User: A site with an exposed strand edge, nonpolar side chains and polar loops asks a binder to cover greasy surface while replacing hydrogen bonds to water. How does a 73-residue minibinder handle this on a PRC-barrel domain containing protein?

Target: MAIKLIRVKSGEDIVGDIVGENEENLTIENPAVIMQLADGRSNKVNVGLVPWSPFSHESKVKVDRDWVVFVTTPVKDILNNYNQIFGSGIVVPDVRVDGKTLLTG

Starting binder: SNPNALFVFSQDGDAPLSARVDLETGEVVARGKSPEDARELERRVREIEAGSPRALVREIMRIANEIEDESEQ

Computed backbone of the complex, before any changes:
């Protein structure tokens, strides 16, 4: 899954699946804003993913390229947890190739 | 998949507690190494009075950290 981190001009960091792109636009499926606690007490639970457009019926959002500051690869923790929302719901370690991946139904 | 869900987890990747909230149905599902902690998180999340999805996420993060701190005792 080619999930990217997109910084937009509002200052928000968006994680989502770039499913379309051209010279004028990016189309992001299931875009979620990354939120962190400013001073999380133990730093053990300190990241939230919240829908970027929670009032839309559509899973895809088209964004002008001019509104994008940069596109990069999200860190492994963000990617894995994004996939828990929009994947199978399996809680999987960050290992993608193994013989011991836990599968939960 | 449901684009109107939020998720809370630890940045360290193997957090003992995590939670998903379906903003359309209100369904709350938590996971953790301790089923008791996961059920406690679900109970407390359902009681949150938040004015926005982002406020809700902040509260869930705080509650999950509190539960984990208590479990480490």
């Amino acid at each position: 899954m080619a999930i990217k981190l997109i910084r937009v001009k509002s200052g928000e960091d968006i994680v989502g699946d770039i499913v379309g792109e051209n010279e004028e636009n990016l189309t992001i499926e299931n875009p979620a804003v990354i939120m962190q606690l400013a001073d999380g007490r133990s730093n053990k639970v300190n990241v939230g993913l919240v829908p970027w457009s929670p009032f839309s019926h559509e899973s895809k959002v088209k964004v002008d390229r001019d509104w994008v500051v940069f596109v990069t690869t999200p860190v492994k923790d963000i990617l894995n947890n994004y996939n828990q929302i929009f994947g199978s719901g399996i809680v999987v370690p960050d290992v993608r190739v193994d013989g011991k991946t836990l599968l939960t139904g | 998949s449901n684009p109107n869900a939020l998720f809370v987890f630890s940045q360290d990747g193997d957090a003992p507690l995590s939670a998903r909230v379906d903003l359309e149905t209100g369904e709350v599902v938590a996971r953790g190494k301790s089923p008791e902690d996961a059920r406690e998180l679900e109970r407390r999340v359902r009681e949150i009075e938040a004015g926005s999805p982002r406020a809700l996420v902040r509260e869930i993060m705080r509650i999950a950290n509190e539960i984990e701190d208590e479990s480490e005792q």

Model: All structures and binding effects here are predicted; no binder was made or tested. Binder Phe7 and Phe9 pair backbones with target Leu49 and Val47, while the binder's second helix lies across target Met35 and Leu37. This design starts as the running best.

User: Binder Met61, in that helix, contacts target Gln36, Leu37, Asn46 and Val47. Judge M61R: does binding drop?

Model: Yes, predicted binding drops. No reliable pose emerges, though a charge may be costly in this partly nonpolar spot.

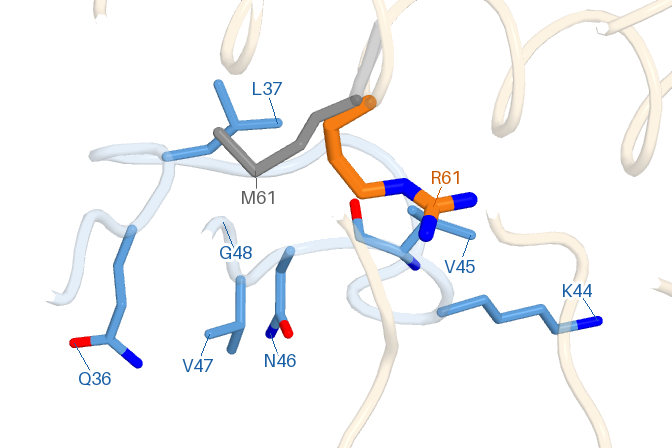
M61R overlaid on the earlier pose, with the old side chain gray, the new orange, and target residues including Leu37 and Val47 blue. The close-ups each come from a single predicted structure, whose polar contacts are dashed; some don't hold up in repeat predictions, and the text doesn't count them.

User: Binder Phe9's ring rests against target Val47, Leu49 and Asn81. Could F9N weaken the interaction?

Model: Unlikely; it is predicted to stay similar. The pose shifts, but backbone pairing survives, and a hydrogen bond to target Asn81 appears in place of the ring's packing.

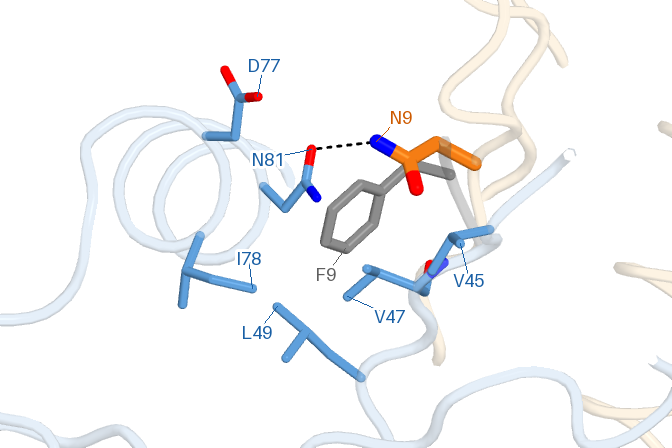
F9N beside target Val47, Leu49 and Asn81.

User: Binder Asn65, in the second helix, grazes target Leu37, Ser42 and Lys44. What happens to affinity with N65G?

Model: Predicted affinity holds steady. The binder moves and glycine makes no lasting contact, suggesting that asparagine contributes little.

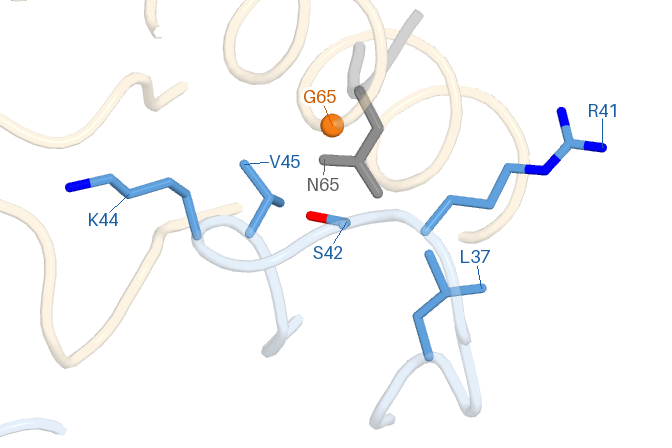
N65G near target Leu37, Ser42 and Lys44.

User: Judge F9L, replacing the binder ring that meets target Val47, Leu49 and Asn81: does binding drop?

Model: No, computed binding holds steady. In a shifted pose, leucine loses that packing but keeps the backbone bond, so the ring seems dispensable.

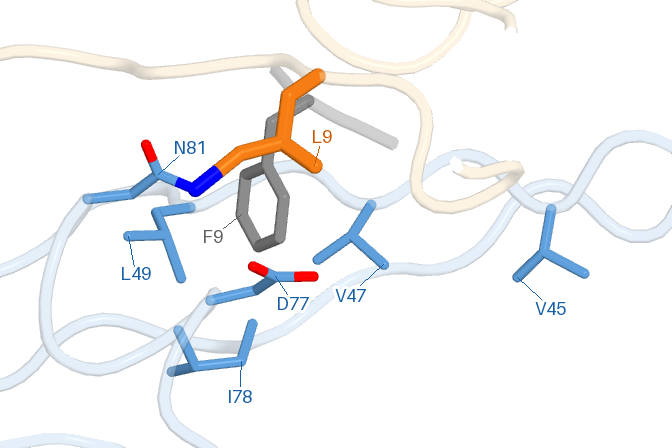
F9L with target Val47, Leu49 and Asn81.

User: Ser10, on the binder's first strand, brushes target Lys44, Val45 and Asn46. Could S10T weaken the interaction?

Model: Unlikely; little change is expected. The pose adjusts and threonine only skims target Val45 and Asn46, so its extra methyl probably buries little surface.

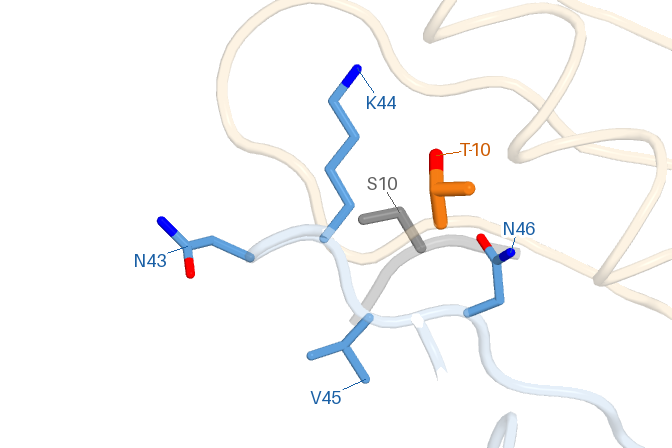
S10T near target Lys44, Val45 and Asn46.

User: Binder loop residue Gln11 leans on target Val47. What happens to affinity with Q11N?

Model: Modelled affinity stays level. The shorter amide still reaches that valine as the binder shifts, which may explain the tolerance.

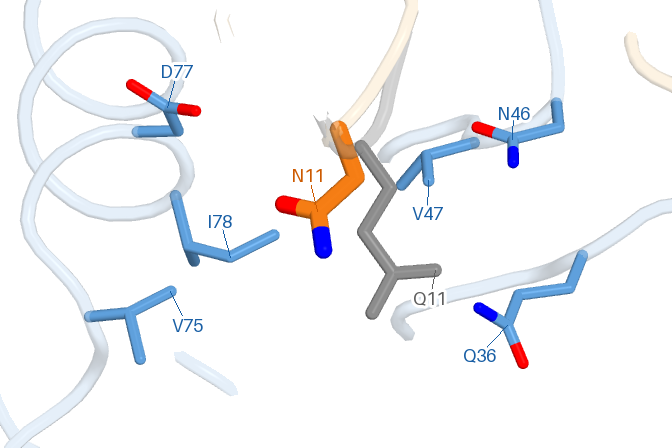
Q11N with target Val47 and Asp77.

User: Arg54, in the binder's second helix, forms a salt bridge with target Glu12 and covers target Val33, Met35 and Val50. Judge R54F: does binding drop?

Model: No, it is predicted to hold. Phenylalanine keeps those nonpolar partners in an altered pose. Ring packing may offset the lost salt bridge, although contacts also change elsewhere.

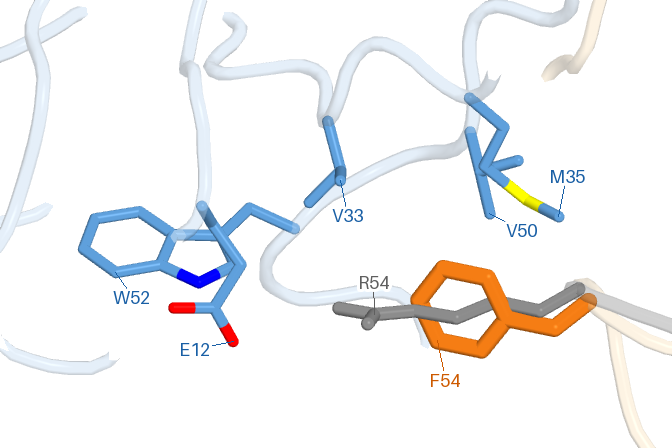
R54F among target Glu12, Val33, Met35 and Val50.

User: Could R54Y, replacing that same salt-bridging arginine, weaken the interaction?

Model: Unlikely; the prediction is again similar. The pose shifts and tyrosine covers the same nonpolar patch, suggesting that the charge is optional.

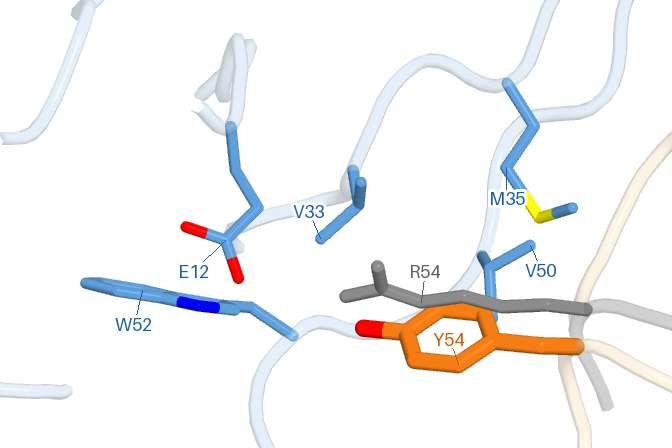
R54Y among target Glu12, Val33, Met35 and Val50.

User: One helical turn along, binder Arg58 contacts target Met35. What happens to affinity with R58Y?

Model: Computed affinity holds steady. Tyrosine settles on target Leu37 instead, and the shifted pose brings binder Asp69 near target Asp39. New packing and like-charge repulsion may roughly cancel.

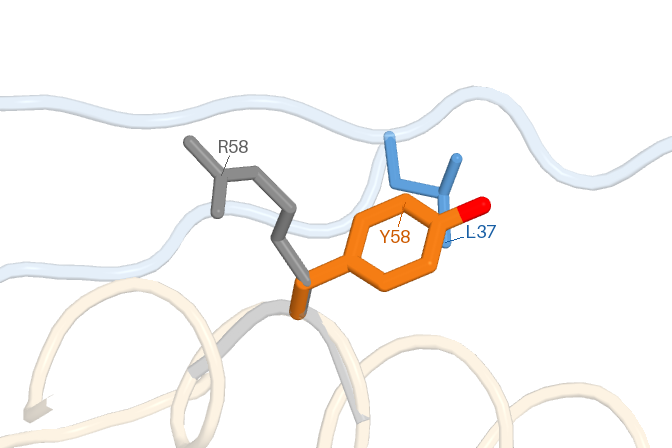
R58Y by target Leu37, with the old binder overlaid on the new pose.

User: Judge F9R, putting a charge where the binder's ring meets target Val47, Leu49 and Asn81: does binding drop?

Model: No, predicted binding stays about the same. In a changed pose, arginine lies against target Asn46, near the like charge of target Lys44, and loses the backbone bond. These contacts don't explain the tolerance.

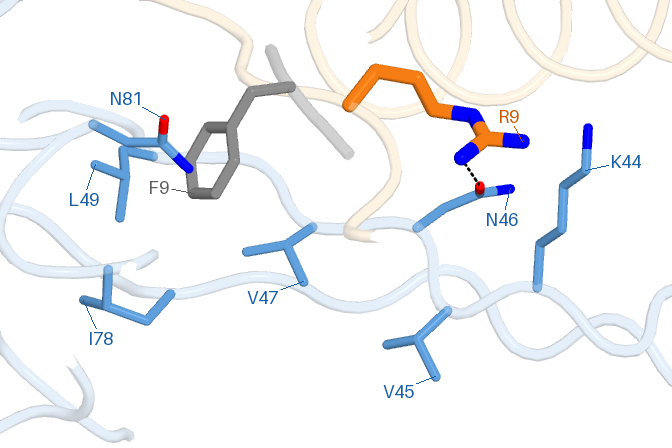
F9R with target Lys44, Asn46 and Val47.

User: Ser1, at the binder's tip, lightly touches target Asn30. Could S1R weaken the interaction?

Model: Unlikely; it is expected to stay similar. Arginine finds no stable partner and probably faces solvent, though binder Asn4 gains a hydrogen bond to the backbone of target Pro54. The starting design remains the running best.

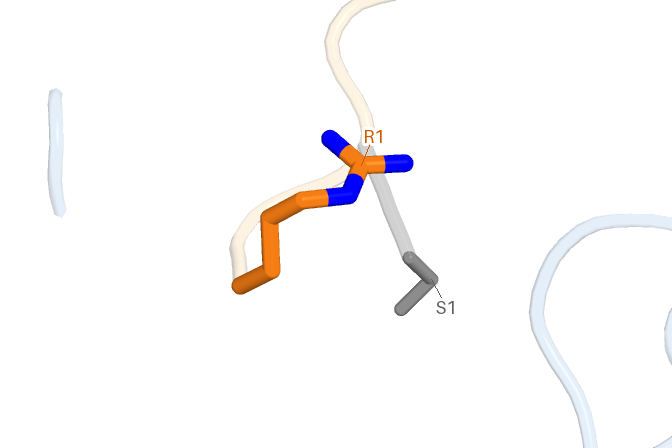
S1R with the old binder overlaid on the new pose and no target residue close enough to draw.

User: Binder loop residue Pro3 grazes target Asn30, Pro51 and Phe86. What happens to affinity with P3R?

Model: Predicted affinity rises, and this mutant becomes the running best. Arginine only brushes target Phe86, but binder Asn4 bonds to target Pro54's backbone and binder Gln11 meets target Asp77. Removing proline may let the loop settle differently. The Asn4 bond also appears with S1R, so it is probably not the whole reason.

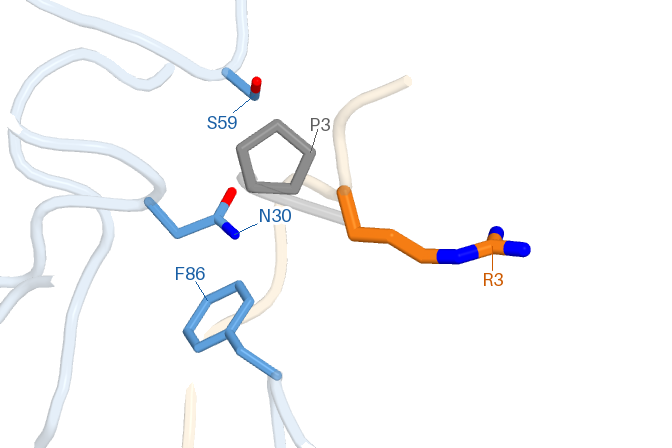
P3R near target Asn30, Ser59 and Phe86.

User: Binder strand residue Val8 skims target Val47 and Gly48. With P3R carried forward, judge V8Y: does binding drop?

Model: Yes, modelled binding drops. Tyrosine makes only glancing contacts, and as the pose shifts, binder Phe7 leaves target Asn81 and binder Phe9 leaves target Leu49. The bulky ring may unseat the strand, outweighing a new salt bridge from binder Asp69 to target Arg41.

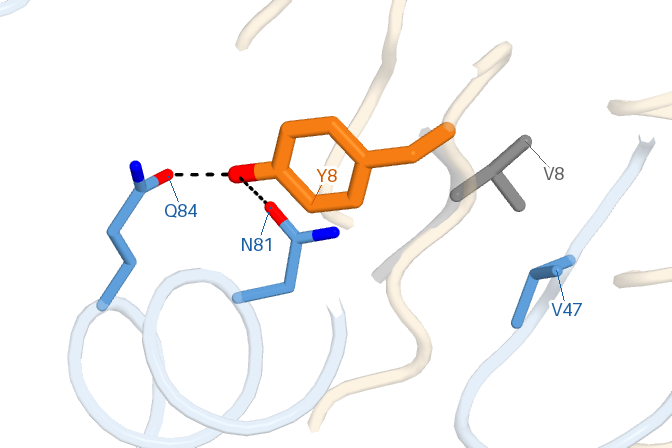
V8Y with target Val47, Asn81 and Gln84, the old binder overlaid on the new pose.

User: In the running best, binder Met61 nestles against target Leu37, Asn46 and Val47. Could M61Y weaken the interaction?

Model: Yes, a large loss is predicted. Tyrosine hydrogen-bonds to target Asn46 and reaches target Ala38, but loses target Val47 as the binder moves. A rigid ring probably fits this space less well than flexible methionine.

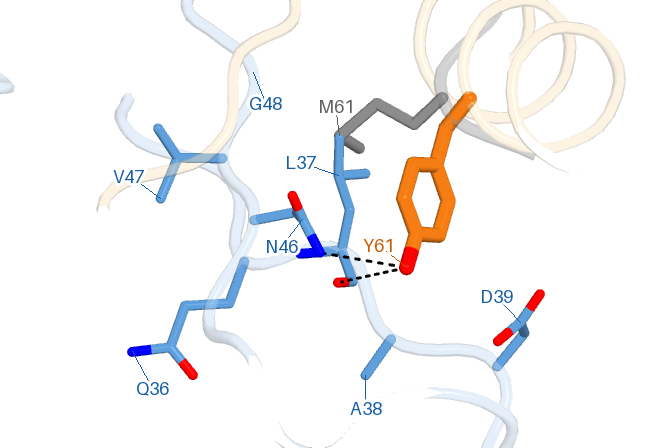
M61Y among target Leu37, Ala38, Asn46 and Val47.

User: Binder Asn65 now just brushes target Leu37 and Lys44. What happens to affinity with N65D?

Model: Computed affinity rises, making P3R/N65D the running best. Aspartate sits against target Leu37 and Gly40 and hydrogen-bonds to the backbone of target Arg41 and Ser42, plus that serine's hydroxyl. Binder Glu68 also bonds to the serine. A carboxylate likely gathers this loop's hydrogen-bond donors better than an amide, while glycine has no side chain to offer them.

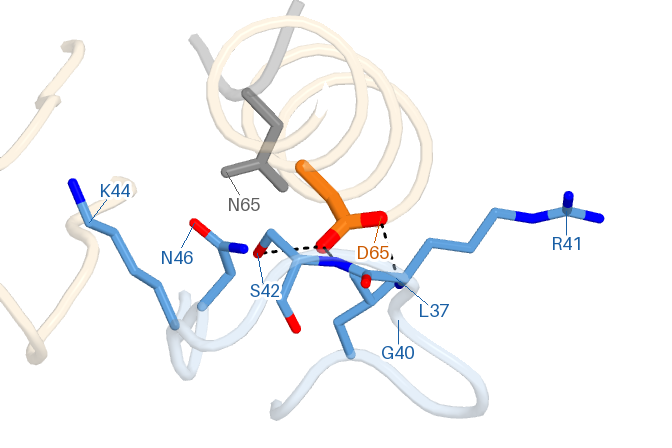
N65D beside target Leu37, Gly40, Arg41 and Ser42.

User: In this design, binder Arg3 bonds to the backbone of target Ser56 and His57 and lies against target His57 and Ser59. Judge R3P: does binding drop?

Model: Yes, predicted binding drops sharply. Proline contacts target Phe86 instead, and binder Gln11 loses its packing against target Val45. Proline cannot donate hydrogen bonds, which likely costs the loop an anchor.

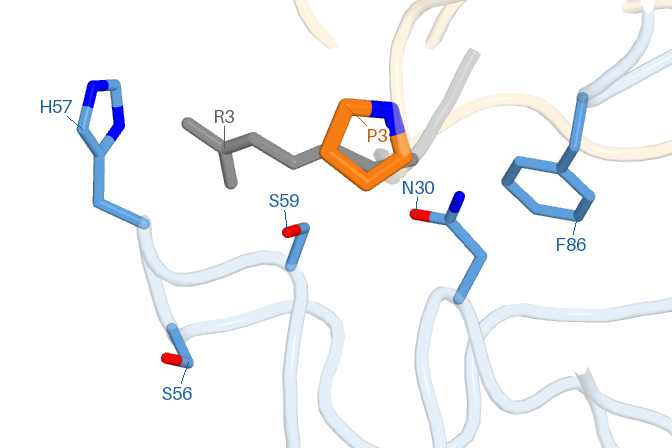
R3P with target Ser56, His57, Ser59 and Phe86.

User: Which design is best overall?

Model: P3R/N65D, which is predicted to bind far better than the start, with a confidently modelled interface.

Final binder: SNRNALFVFSQDGDAPLSARVDLETGEVVARGKSPEDARELERRVREIEAGSPRALVREIMRIADEIEDESEQ

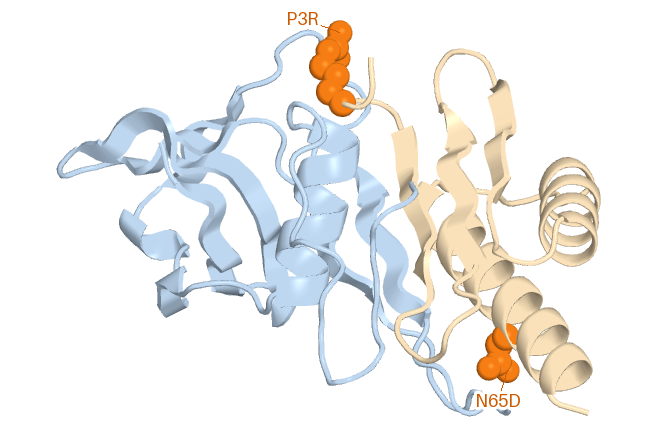
The final complex, target pale blue and binder pale orange, with binder Arg3 and Asp65 as orange spheres.

User: What does this target want from a binder?

Model: The predictions favor a paired strand and a packed helix, flanked by polar anchors. Binder Phe7, Phe9 and Gln11 pair backbones with target Leu49, Val47 and Val45. Binder position 61 prefers flexible, nonpolar methionine against target Leu37 and Val47. The anchors are arginine at binder position 3, donating hydrogen bonds to target Ser56 and His57, and aspartate at 65, accepting them from target Arg41 and Ser42.

Binder positions 1, 9, 10, 11, 54 and 58 tolerate the substitutions tried on the starting design, without clear gain. The predictions argue against arginine at 61 and tyrosine at 8, and most strongly against tyrosine at 61 or a return to proline at 3.